# Reading a minibinder's interface with a bacterial TPM domain

The target is a bacterial TPM domain-containing protein, possibly a single domain of it. The site is an exposed strand flanked by helices, and the 88-residue minibinder lays its own first strand alongside.

Target sequence: MIRFFQPEEEDRIIDAIQEAELSTSGEIRVHLEDNLKGDVLQAAQKTFLKLEMHKTEARNGVLIFIAPEQRKLAILGDKGINEKVPKDFWSEERDIMLAHFKSGNYADGVCAAVQQVGAKLKAFFPYQSDDENELPDDISYS

Starting binder: DEDLVEAFYNTAIAVVIGFDNPDDATWYELLIQRNDDGSATVTLEWRRRGEEPETRVFTLPERRLRSLLRQLLRARNDDDVIDVVLAQ

All structures and binding changes here are computed predictions, not experimental observations. Each mutant is built on, and compared with, the best design so far, called the reference. Mutations are always in the binder, and target residues are labelled as such.

## The paired strand and its surroundings

Problem: Binder I17 pairs with the backbone of target L73 and rests against target L73, R94 and L98. What does I17E do?

Solution: Predicted binding is greatly improved, and this mutant becomes the reference. The pose shifts: E17 forms a salt bridge with target K72, despite nearby target D39, while binder V16 occupies I17's former place. This new strand alignment probably suits the site better.

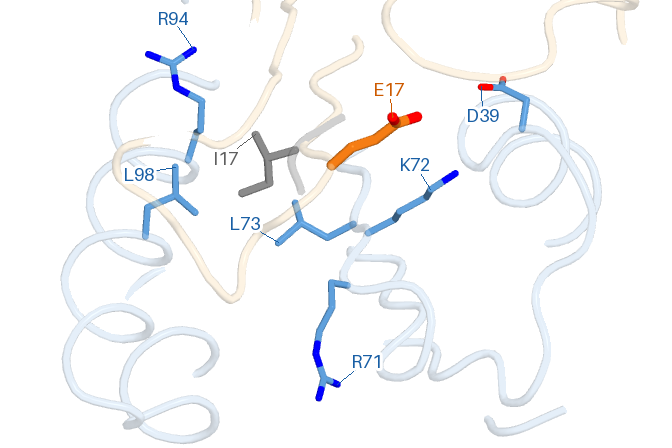
I17E near target D39, K72 and L73, with the old side chain gray, the new one orange and target residues blue. Here and below, any dashes link polar atoms that lie close in one sampled model; a bond that most other predictions lack is treated as absent in the text.

Problem: Binder I13 touches target L41 and L76, F19 nestles among target F4, I66, L73, F101 and Y106, and E29 salt-bridges target R94. How do I13V, F19M and E29R fare together?

Solution: Predicted affinity decreases sharply. V13 keeps its neighbours and M19 stays in the pocket, but R29 has no stable contact. Reversing the charge beside target R94 is a plausible cause, though it is not tested alone.

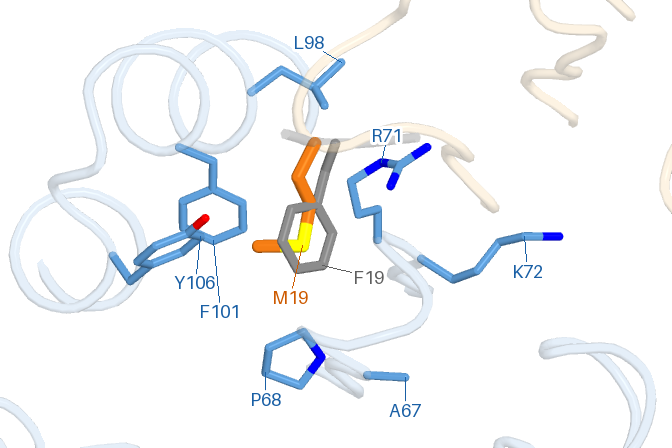
F19M among target P68, R71, F101 and Y106.

Problem: Binder V15, in the paired strand, leans on target L41. What happens with V15L?

Solution: Predicted binding is strongly reduced. L15 now pairs with target I75, and binder E17 with target L73. The strand has slipped back to its starting alignment, probably putting glutamate where a hydrophobic residue fits better.

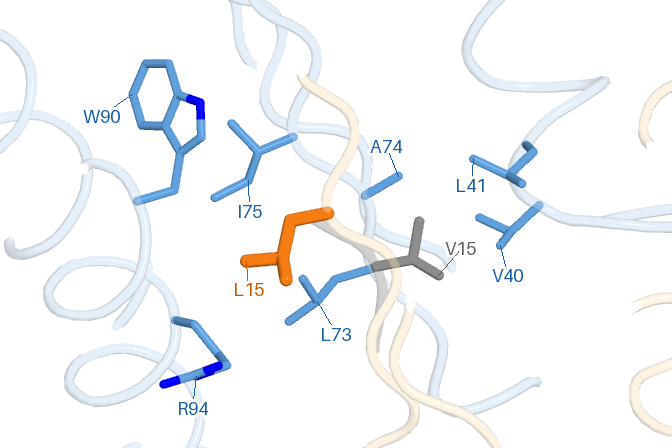
V15L with target L41, I75 and R94.

Problem: Binder A75, in a loop, only grazes target D39. Does A75N matter?

Solution: Predicted binding is essentially unchanged. N75 remains peripheral, near target D39 and Q42. Binder E17 loses its salt bridge here, suggesting that this bridge alone does not explain the benefit of I17E.

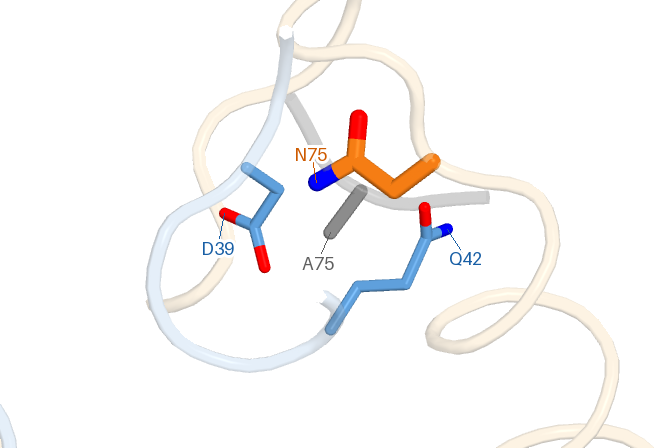
A75N beside target D39 and Q42.

Problem: Binder V16 sits against target L73, R94 and L98. What follows from V16R?

Solution: The mutation is predicted to impair binding severely. R16 keeps the backbone pairing but loses contact with target R94. A positive charge probably fits poorly on a greasy patch bordered by another arginine.

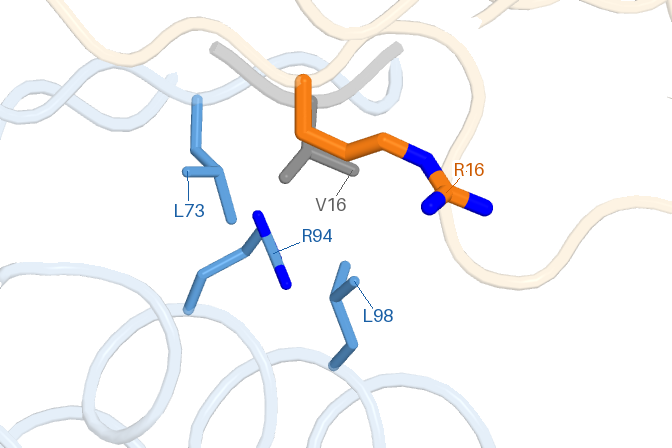
V16R with target L73, R94 and L98.

## The loop after the strand and its neighbours

Problem: Binder E17 and D23 form salt bridges with target K72 and K102, respectively, and binder L73 makes a backbone hydrogen bond to target Q42. What do E17K, D23Y and L73H do?

Solution: Predicted affinity decreases greatly. The pose shifts and both bridges vanish, although H73 hydrogen-bonds to target Q42. Removing acids that face lysines may explain the loss, but the mutations' effects cannot be separated.

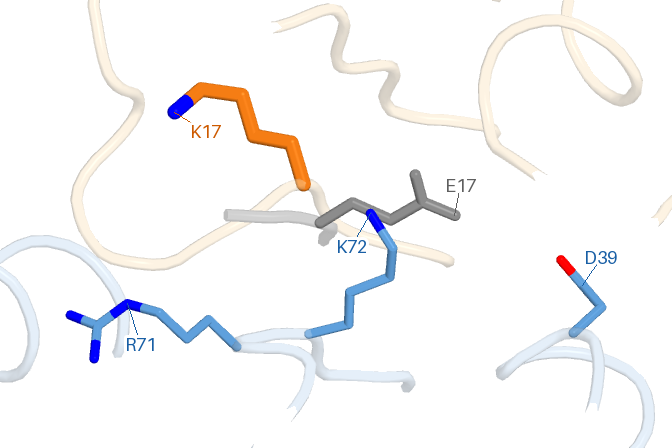
E17K near target D39, R71 and K72.

Problem: Binder P22 lies on target L98, F101 and K102, Q33 hydrogen-bonds to the backbone of target N82 and V85, and V81 skims target D39. What about P22W, Q33T and V81Y?

Solution: Predicted binding is reduced. W22 spreads across the pocket and Y81 reaches target D39 and L41, but T33 disengages. Binder F19 loses target F4, I66 and its backbone bond to target R71, suggesting that tryptophan crowds it.

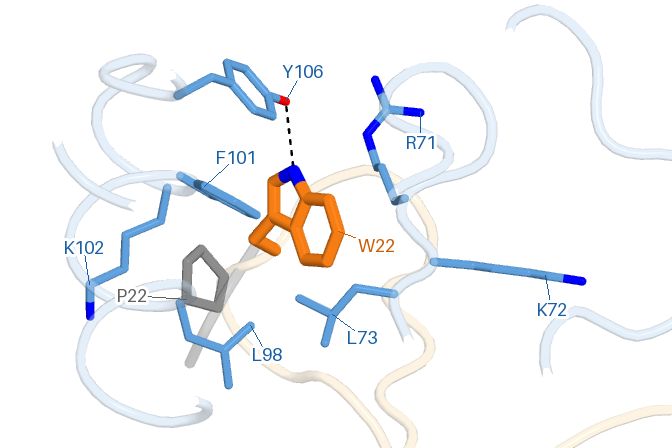
P22W among target R71, L98, F101 and Y106.

Problem: Binder F19 fills the pocket lined by target F4, I66, L73, F101 and Y106. How does F19V compare?

Solution: A large decrease in affinity is predicted. V19 retains the backbone bond to target R71 but no longer touches target F4, I66 or Y106. Valine is probably too short to fill the pocket.

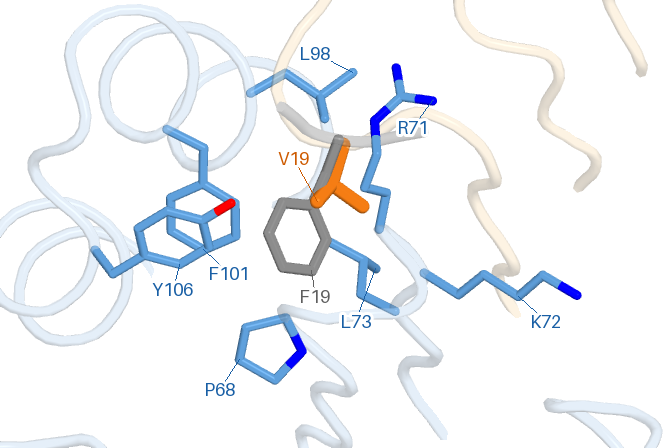
F19V with target R71, L73, F101 and Y106.

Problem: Binder A14 touches target W90, V16 touches target L73, R94 and L98, and P22 touches target L98, F101 and K102. What comes of A14V, V16W and P22E?

Solution: Predicted binding is greatly reduced. In a shifted pose, V14 takes V16's former patch, W16 enters the pocket at target I66 and F101, and E22 makes no lasting contact. The bulky ring may be pulling the strand out of alignment.

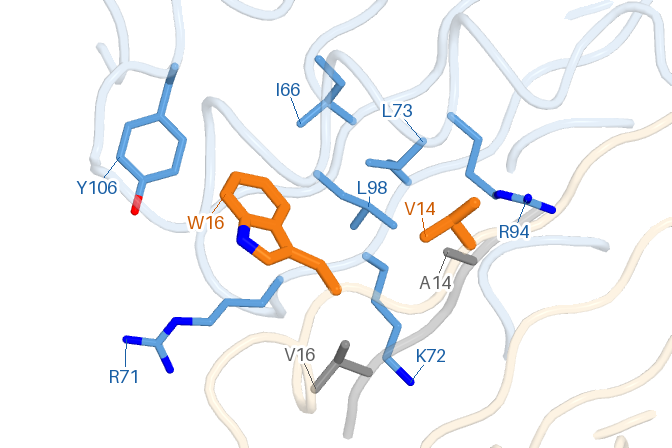
V16W and A14V near target I66, L73 and R94, with the old binder laid onto the new pose.

Problem: Binder E29, on the second strand, salt-bridges target R94 and hydrogen-bonds to the backbone of target F89, W90 and S91. Binder D3 and N77 merely brush target L49 and D39, respectively. What do D3E, E29H and N77L change?

Solution: Together they are predicted to impair binding. E3 meets target L49 and L77 stays marginal. H29 hydrogen-bonds to target R94 but loses the salt bridge and backbone bonds, which probably contributes.

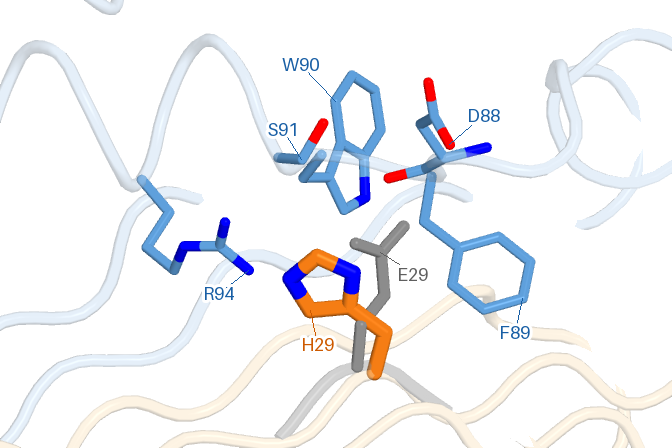
E29H beside target F89, W90, S91 and R94.

Problem: Binder P22 rests on target L98, F101 and K102. What does P22Y do alone?

Solution: Predicted affinity decreases. Y22 reaches target D95 but gives up target F101. Proline's compact, rigid ring may hold this loop in a better shape.

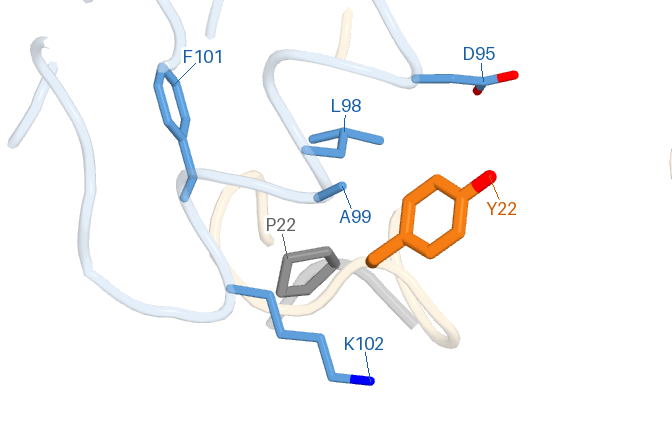
P22Y near target D95, L98, F101 and K102.

Problem: Binder T11 hydrogen-bonds to target Q45, F19 occupies the aromatic pocket, and V81 hardly reaches target D39. How do T11D, F19I and V81N fare?

Solution: Predicted binding is sharply reduced. The mutant cannot be placed reliably on the target, so contacts offer no explanation.

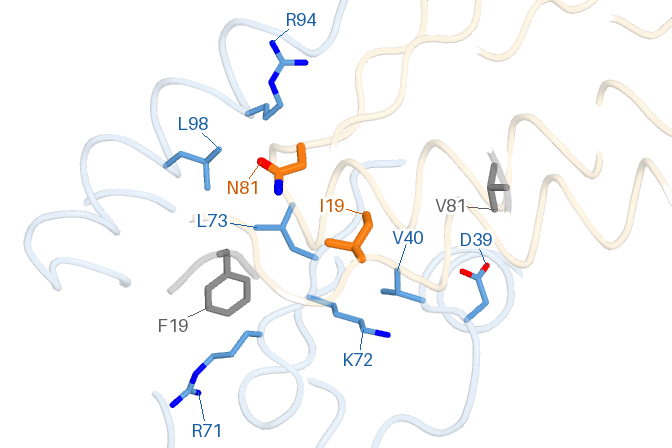
F19I and V81N near target D39, R71 and L73, with the mutant laid onto the reference pose.

## The strand's midpoint and the first helix

Problem: Binder A14 pairs with the backbone of target I75 and touches target W90. What is the effect of A14T?

Solution: Predicted binding is improved, and A14T joins I17E in the reference. T14 keeps the pairing and now leans on target R94. A small side chain that favours strands may steady this alignment.

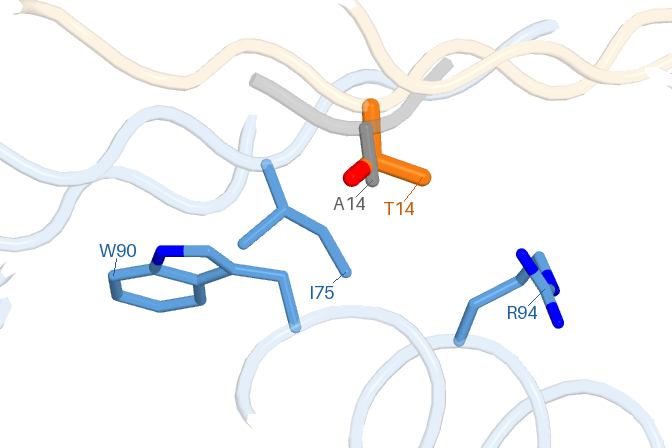
A14T with target I75, W90 and R94.

Problem: Binder A7, in the first helix, touches target L49, loop residue N10 contacts target K79 and N82, and binder D78 has no consistent partner. What happens with A7L, N10G and D78A?

Solution: Predicted affinity increases, and all three mutations are carried forward. L7 covers target Q45, F48 and L49, G10 keeps the backbone bond to target N82, and A78 grazes target D39. Fuller hydrophobic packing by leucine is a likely contributor, though no mutant isolates it.

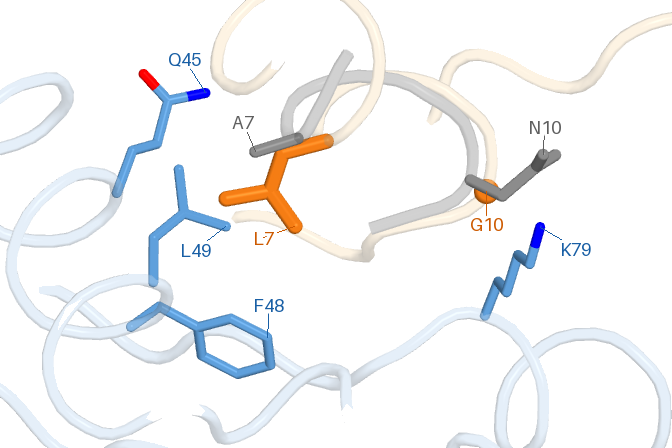
N10G and A7L near target Q45, F48, L49 and K79.

## The pocket and the flanking helices

Problem: Binder F19 still sits among target F4, I66, L73, F101 and Y106. What does F19M do by itself?

Solution: Predicted binding is about the same. M19 loses target F4 and Y106 but retains the rest, including target I66, which valine misses. A long hydrophobic chain apparently suffices, pointing to I13V or E29R as the trouble in the earlier combination.

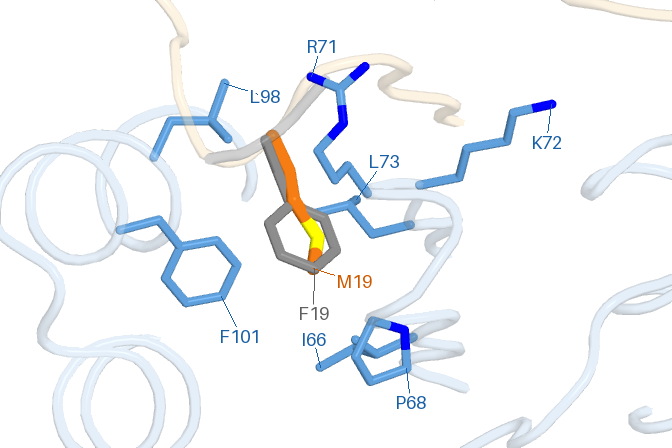
F19M among target I66, L73 and F101.

Problem: Binder L4 touches target Q45, K46 and L49, L7 covers target Q45, F48 and L49, and binder E45 skirts target R94. What about L4A, L7M and E45H?

Solution: Predicted affinity holds roughly steady. A4 largely withdraws, M7 keeps leucine's partners, and H45 stays at the margin. Position 4 therefore seems not to need a large side chain.

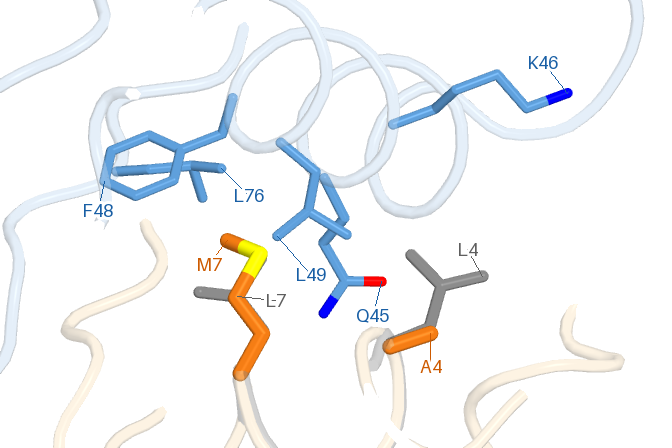
L7M and L4A beside target Q45, K46, F48 and L49.

Problem: Binder A78, in the third helix, lies just within reach of target D39. Does A78K make a difference?

Solution: Predicted binding is effectively unchanged. K78 forms no salt bridge with target D39, probably because it is too peripheral.

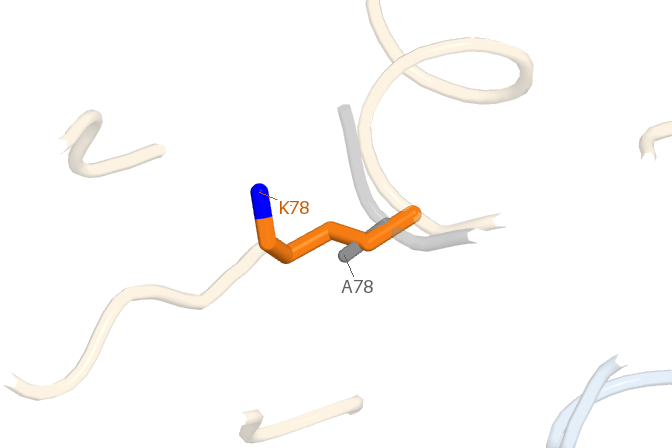
A78K, with no target residue close enough to be drawn.

## What this target wants

The best design carries A7L, N10G, A14T, I17E and D78A. It has a confidently modelled interface and is predicted to bind far better than the start.

Final binder: DEDLVELFYGTAITVVEGFDNPDDATWYELLIQRNDDGSATVTLEWRRRGEEPETRVFTLPERRLRSLLRQLLRARNADDVIDVVLAQ

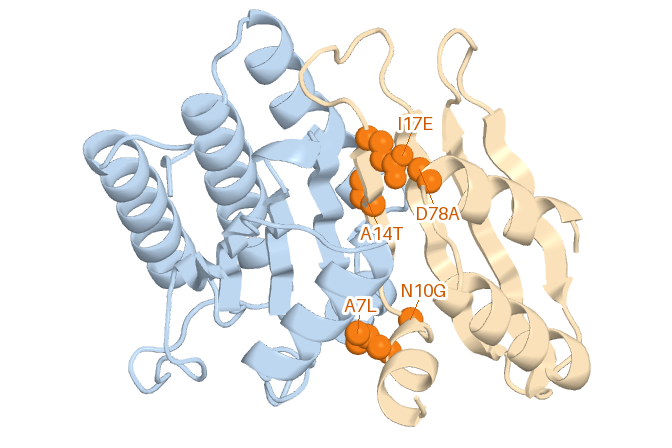
The final complex, with the target pale blue, the binder pale orange and side chains that differ from the start as orange spheres.

The predictions favour a strand whose positions 12, 14 and 16 pair with target G77, I75 and L73. Threonine at 14, valines at 15 and 16, and glutamate at 17 suit that alignment. Beyond the strand, they favour phenylalanine or methionine at 19 for the hydrophobic pocket, with proline at 22.

Evidence from combined mutations also supports acids at binder positions 23 and 29, facing target K102 and R94, and leucine or methionine at 7, against target F48 and L49. Binder positions 4, 45, 75 and 78 appear tolerant.

The predictions argue against enlarging 15 or 16, shortening 19, putting bulky rings at 22, and placing positive charges opposite the target's lysines and arginines.